Q: The target is a pyridoxamine 5'-phosphate oxidase N-terminal domain-containing protein from Actinomycetes, with this sequence: MPLTSEQRQEFLAGPQLASLAVTGLDGRGPLTVPIWYQYRPGDELWVITGAESQKLRHIQAAGRFSLVAQRLEPTVRYVSVEGPVTRIEPMSEAQSREMAARFLPAASVEGYLRAAEQFGEQVVVFMRPEHWLSADLGSPGQP

The starting design is a 65-residue minibinder: MTRRQRRFLRILAKFERRSKGASRKARARAVQIFLGAAGFSDDGVPPEAILDFLDEYVDEQFPPR

Backbone model:
Amino acid sequence: MPLTSEQRQEFLAGPQLASLAVTGLDGRGPLTVPIWYQYRPGDELWVITGAESQKLRHIQAAGRFSLVAQRLEPTVRYVSVEGPVTRIEPMSEAQSREMAARFLPAASVEGYLRAAEQFGEQVVVFMRPEHWLSADLGSPGQP
Amino acid sequence: MTRRQRRFLRILAKFERRSKGASRKARARAVQIFLGAAGFSDDGVPPEAILDFLDEYVDEQFPPR
């Protein structure tokens, strides 16, 4: 069954397993990869990627991307959103920490942030969610 | 296979061995973290600094028996 607007926003607001998809270059199929994302209901969705990454090259060329988030428990559910990129900006330390704290156990955040200091330049890409698909398929338990 | 690729595979193998008794939720969270980390590089293999982090993460969350 499709989710209500409130349900799909609340689902996406949690730190879900997600994949990004974006139009391919040079006639190829879409680039699809796993990714961490941040979303708050009513706000733009954002992701972090390297300034020299294939992801960013594809996103800039397309001007939009899709993201699907999913879970298996307590019920099988996915939410997919797609929309235009609204802005790209250099990643701040606060943004890096916010994303890490969302997906990592609290004890692991500082270790991750130290490791992340050794990355090349990172950017934050913001997308306005315009088109939604969703379903809840119920519990994967025994009949 | 590169040294970085071999190192990543060794970390994943360690995770597989040590997580067999862990909850489905704990294993799912770890997989989510590994996939996010793989996304940092275009070739799906995390940078060395992230491999250091992942190795420590596995030891902390799934210690040897």

What site does it cover?

A: A largely hydrophobic target surface running from Phe103, Leu104 and Pro105 to Tyr112 and Phe119, along with the region around Pro34 and a polar stretch from Ser53 to Lys55. The binder uses its second and third helices and the loop between them. All structures and binding effects here are computed, and none has been measured.

Q: Does the first round, Ala49 to Thr, gain or lose affinity against the starting baseline?

A: It loses predicted affinity. Ala49, on the binder's third helix, rests against target Ala115 and Gln118. A branched side chain may crowd that spot, but the variant has no reliable pose to confirm it.

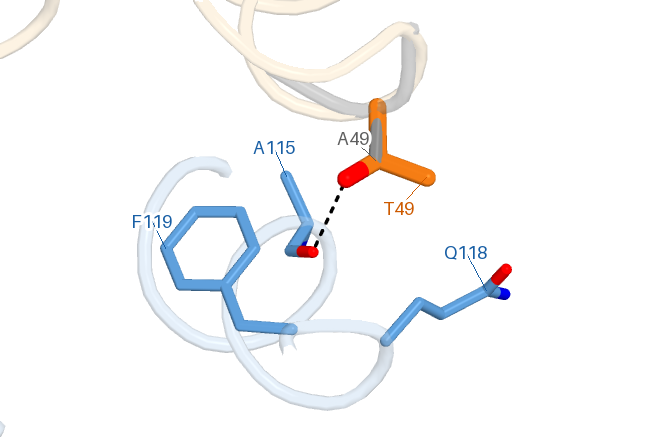
Ala49 to Thr, with the old side chain gray, the new one orange, and target Ala115, Gln118 and Phe119 blue. Each close-up shows one of several predicted models, with close polar atoms joined by dashes; the discussion ignores those that don't recur across predictions.

Q: In which direction does Asp42 to Ser push binding?

A: Downward, in the prediction. The binder's loop aspartate touches target Ser53 and Gln54 and hydrogen-bonds to the latter's backbone. Serine is shorter and uncharged, so it may hold that backbone poorly, though its placement is uncertain.

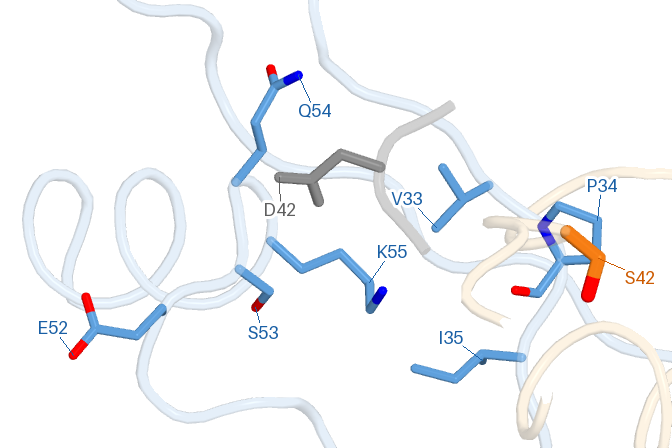
Asp42 to Ser, laid onto the earlier pose beside target Ser53, Gln54 and Lys55.

Q: Is Leu35 to Lys with Asp42 to Gln harmful or helpful?

A: Harmful, by prediction, with no dependable bound arrangement. The pair puts a charge where second-helix Leu35 meets target Pro34, and replaces the aspartate bonded to target Gln54. Either mutation could be responsible.

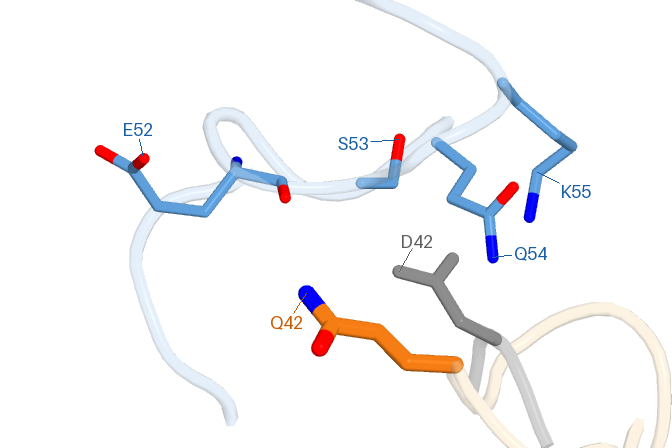
Asp42 to Gln, laid onto the earlier pose near target Ser53 and Gln54.

Q: Does Arg29 to Phe gain or lose affinity?

A: It is expected to lose affinity. Arg29, on the binder's second helix, lies against target Pro105. A rigid ring may fit there less readily than a flexible chain, but the variant cannot be placed with confidence.

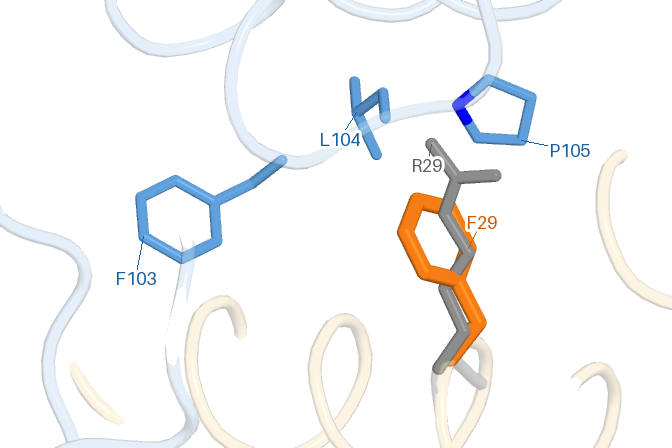
Arg29 to Phe beside target Phe103, Leu104 and Pro105.

Q: Which way do Arg29 to Glu and Gly39 to Glu together push binding?

A: Downward, as modelled, and the pose is unresolved. One mutation reverses a charge beside target Pro105. The other adds bulk where the second helix's backbone hydrogen-bonds to target Lys55. Their effects cannot be separated.

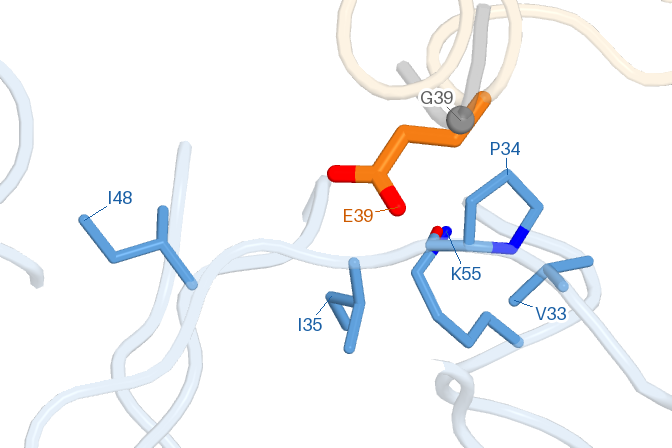
Gly39 to Glu among target Ile35, Ile48 and Lys55.

Q: Is Arg24 to Lys harmful or helpful?

A: Neither, the prediction suggests, so arginine stays. From the binder's second helix it forms a salt bridge with target Glu73, which lysine hardly reaches. That bridge seems to contribute little.

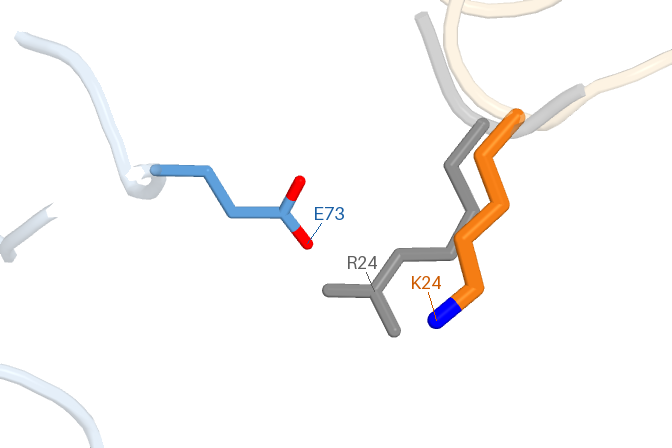
Arg24 to Lys near target Glu73.

Q: Does Phe53 to Ser gain or lose affinity?

A: It loses computed affinity. The binder's third-helix ring lies across target Leu104, Ser108, Gly111 and Tyr112. Serine is probably too small and polar to cover that patch, although no trustworthy pose emerges.

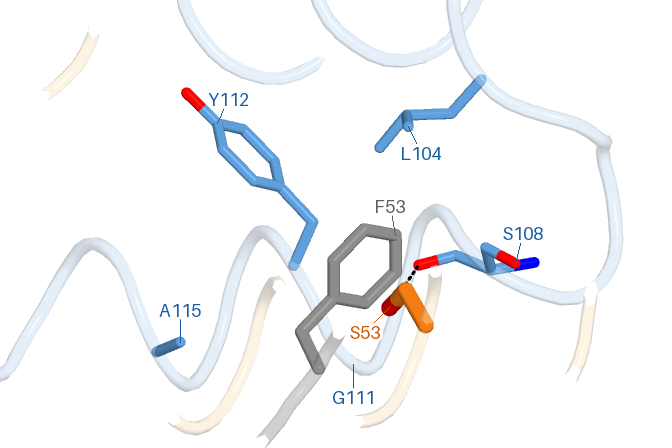
Phe53 to Ser against target Leu104, Ser108, Gly111 and Tyr112.

Q: Where does Arg29 to Thr push binding?

A: Nowhere; predicted binding stays put, as does the baseline. Threonine gives up the contact with target Pro105 and finds no lasting partner, while binder Leu35 picks up target Leu17. Arginine looks dispensable, so phenylalanine's earlier loss may reflect the ring itself.

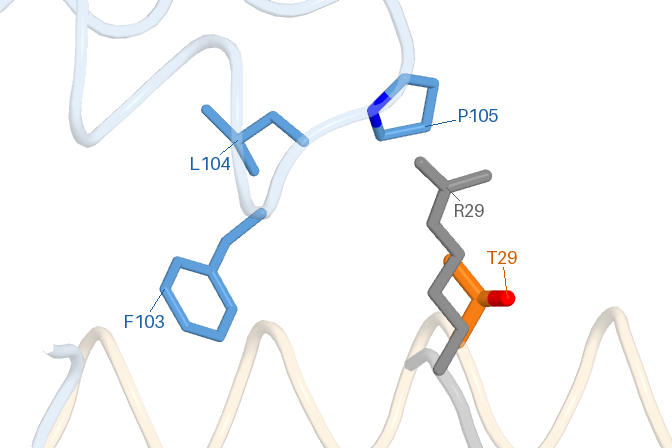
Arg29 to Thr beside target Phe103, Leu104 and Pro105.

Q: Is Ile33 to Leu with Gly36 to Asn harmful or helpful?

A: Helpful, according to the prediction, and both second-helix mutations enter the baseline. Ile33 meets target Leu104, whereas leucine also reaches target Trp36 and Tyr112. Gly36 only grazes that tryptophan, while asparagine rests against it and hydrogen-bonds to its backbone.

The closer fit plausibly outweighs what slips elsewhere: binder Gln32's bond to the target Pro15 backbone, and the packing of binder Asp42 and Ile50 against target Gln54 and Tyr112, respectively. This round cannot divide the credit.

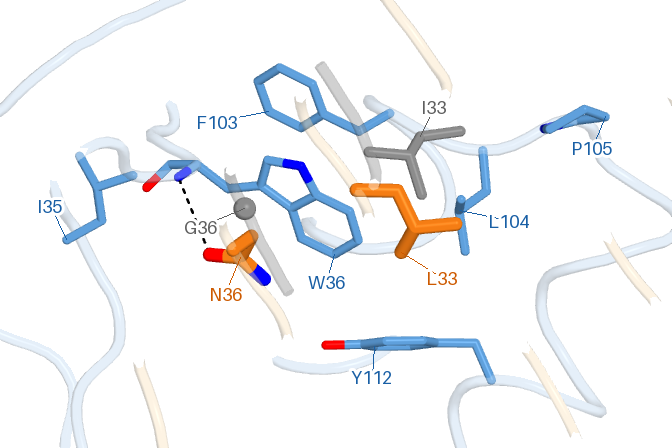
Ile33 to Leu and Gly36 to Asn with target Trp36, Leu104 and Tyr112.

Q: Does Phe40 to Gln gain or lose affinity against that baseline?

A: It gains a great deal of predicted affinity and is carried forward. The second-helix phenylalanine touches target Phe119 and Gln122. Glutamine keeps the first contact and hydrogen-bonds to target Gln122 and the backbone of target Ile48. This spot seems to offer polar partners that an amide can satisfy and a phenyl ring cannot. Binder Asp42 also regains its hold on target Gln54, and the backbone of binder Ala49 bonds to target Gln118.

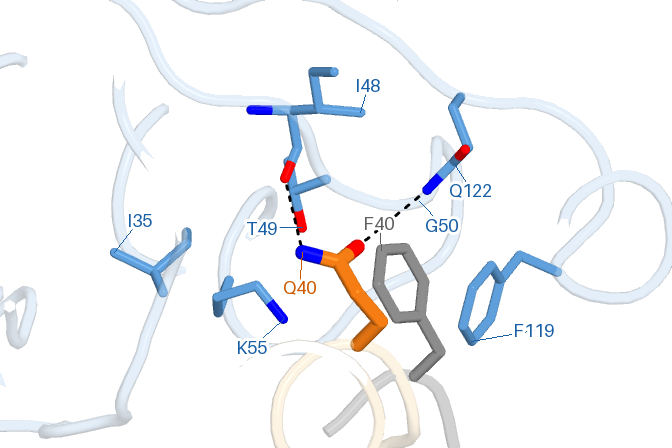
Phe40 to Gln among target Ile48, Phe119 and Gln122.

Q: In which direction does Phe53 to Glu push binding?

A: Sharply downward, as modelled. The ring covers target Ser108, Gly111 and Tyr112, whereas glutamate touches only Gly111 and Ala115. Binder Tyr57 also loses target Ser108. Trading aromatic packing for a charge on a mostly nonpolar surface is the likely cost.

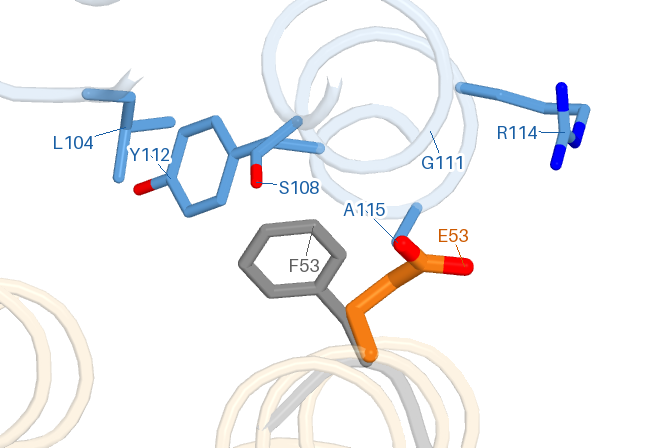
Phe53 to Glu facing target Gly111, Tyr112 and Ala115.

Q: Is Leu35 to Pro harmful or helpful?

A: Harmful, the prediction says. Both residues touch target Pro34, so contacts do not explain it. Proline lacks the backbone hydrogen that a helix uses for bonding and may strain the binder's second helix.

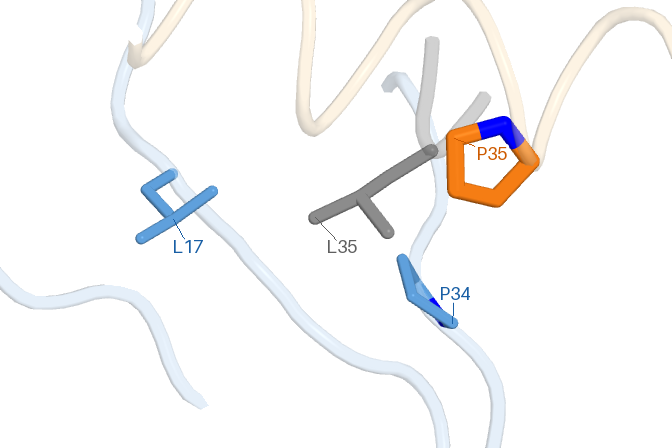
Leu35 to Pro beside target Leu17 and Pro34.

Q: Does Asn36 to Gln gain or lose affinity?

A: It loses modelled affinity. Glutamine preserves the packing and backbone bond with target Trp36, but binder Gln40 loses its bond to target Ile48. The extra methylene may shift how the next helical turn sits.

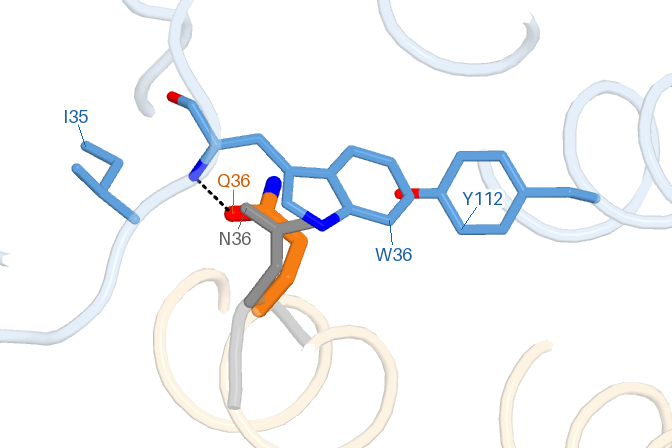
Asn36 to Gln with target Ile35, Trp36 and Tyr112.

Q: Which way does Phe53 to Tyr move binding?

A: Neither way appreciably, by prediction, so phenylalanine stays. Tyrosine keeps a ring on target Gly111 and Tyr112, reaches Ala115 and hydrogen-bonds to the Ser108 backbone. Meanwhile binder Ala49 loses its bond to target Gln118, and binder Ile50 leaves target Ala116. These changes may cancel.

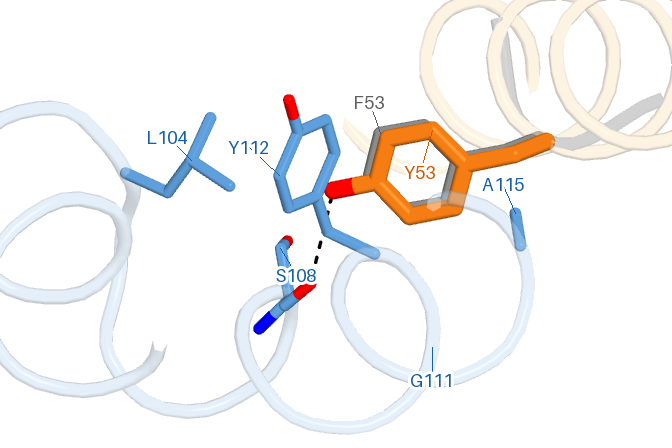
Phe53 to Tyr against target Ser108, Gly111, Tyr112 and Ala115.

Q: Is Arg24 to Asn with Arg29 to Val harmful or helpful?

A: Harmful, as computed. Asparagine replaces the salt bridge to target Glu73 with a hydrogen bond. Valine leaves target Pro105 and just brushes Phe103. Binder Gln32 gains contact with target Trp36, apparently without compensating. This round alone cannot assign blame.

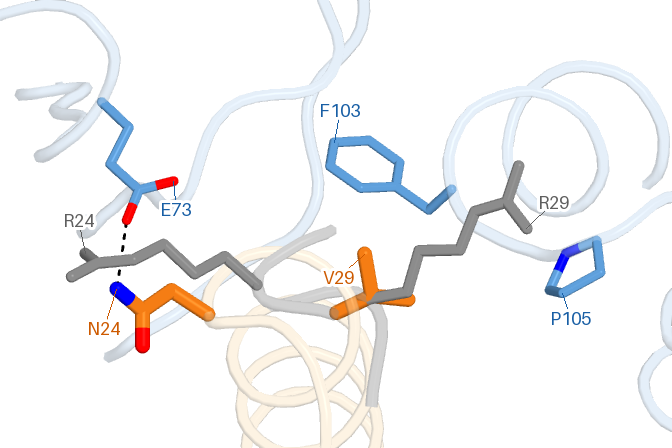
Arg24 to Asn and Arg29 to Val near target Glu73, Phe103 and Pro105.

Q: Does Gln32 to Ser gain or lose affinity?

A: It makes a large predicted gain and joins the baseline. The second-helix glutamine leans on target Leu17 and Phe103. Serine instead hydrogen-bonds to target Trp36 through both side chain and backbone, and its small size may let the helix settle closer. Binder Asp42 adds contact with target Ser53, while binder Phe53 shifts from target Ser108 to Ala115.

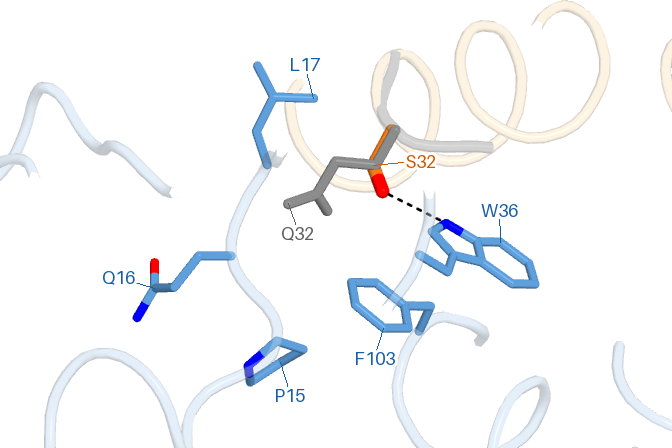
Gln32 to Ser among target Leu17, Trp36 and Phe103.

Q: In which direction does Leu33 to Ile push binding?

A: Downward, in the prediction. Isoleucine retains target Trp36 and Leu104 but misses Tyr112, and binder Ser32 loses its backbone bond to the tryptophan. Repacking by binder Ile50 and Phe53 does not appear to make up for it. This reversal isolates leucine's contribution, suggesting that where the side chain branches matters.

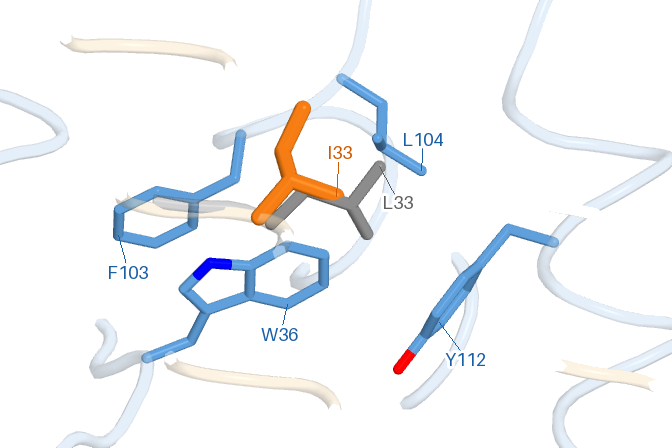
Leu33 to Ile with target Trp36, Leu104 and Tyr112.

Q: Is Arg24 to Asn alone harmful or helpful?

A: Neither, as modelled, and the baseline keeps arginine. Asparagine still touches target Glu73, with a hydrogen bond replacing the salt bridge. That points to Val29, or the combination, in the earlier paired loss, though the baseline has since changed.

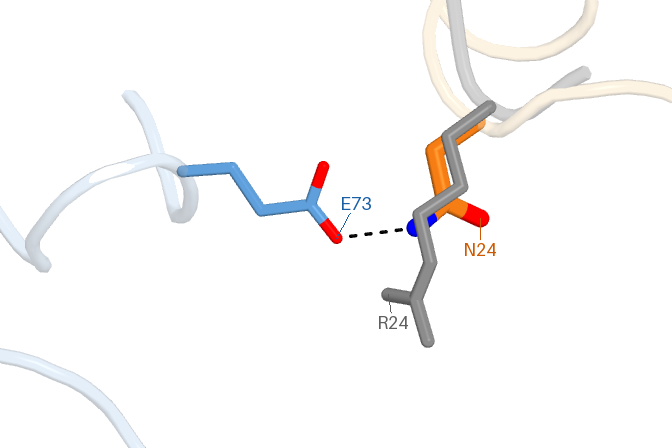
Arg24 to Asn beside target Glu73.

Q: Does Phe53 to Val gain or lose affinity?

A: It loses predicted affinity heavily. Of target Gly111, Tyr112 and Ala115, valine retains only the tyrosine. Binder Ile50 gains that contact too, but binder Asp42 lets go of target Ser53 and Gln54. Hydrophobicity seems insufficient without the reach of a flat ring.

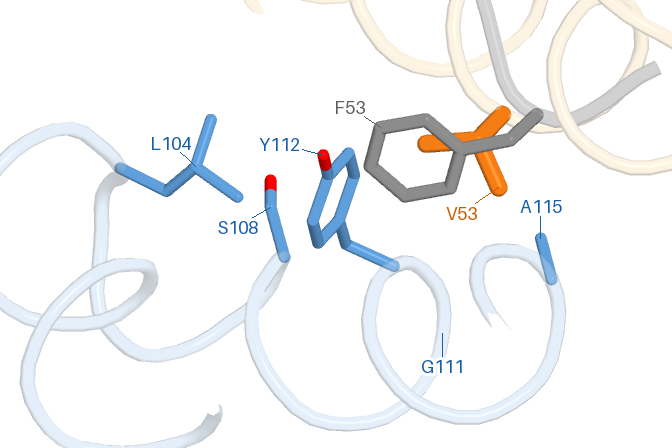
Phe53 to Val facing target Gly111, Tyr112 and Ala115.

Q: Which design ranks best overall?

A: The one carrying Gln32 to Ser, Ile33 to Leu, Gly36 to Asn and Phe40 to Gln. It is predicted to bind far better than the start, with a confidently modelled interface. Its sequence is: MTRRQRRFLRILAKFERRSKGASRKARARAVSLFLNAAGQSDDGVPPEAILDFLDEYVDEQFPPR

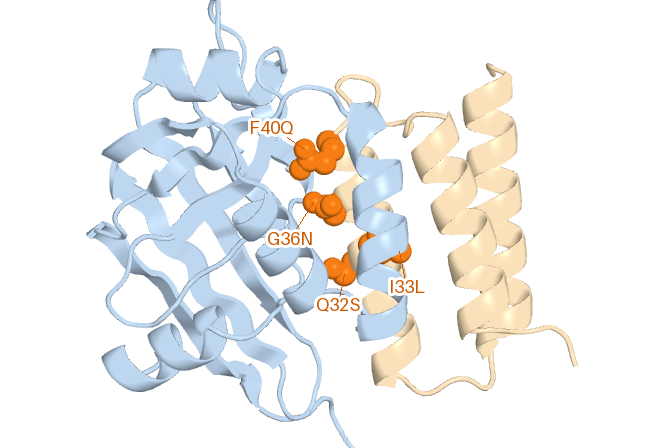
The whole final complex, with the target pale blue, the binder pale orange and side chains that differ from the start as orange spheres.

Q: What does this target want from a binder?

A: On the second helix, the predictions favor polar groups of well-matched length. Binder Ser32 and Asn36 hydrogen-bond to target Trp36, and binder Gln40 bonds to target Gln122 and the Ile48 backbone. Among them, binder Leu33 supplies hydrophobic packing across target Trp36, Leu104 and Tyr112.

On the third helix, they favor phenylalanine or tyrosine at binder position 53, lying over target Gly111 and Tyr112. They also favor keeping the binder's small Ala49 and its loop Asp42, though the structural reasons are less certain. Binder position 24 tolerates lysine or asparagine, and position 29 tolerates threonine.

In the binder, the predictions argue against a small or charged residue at 53, proline at 35, phenylalanine at 29 or 40, isoleucine at 33, and the longer glutamine at 32 or 36.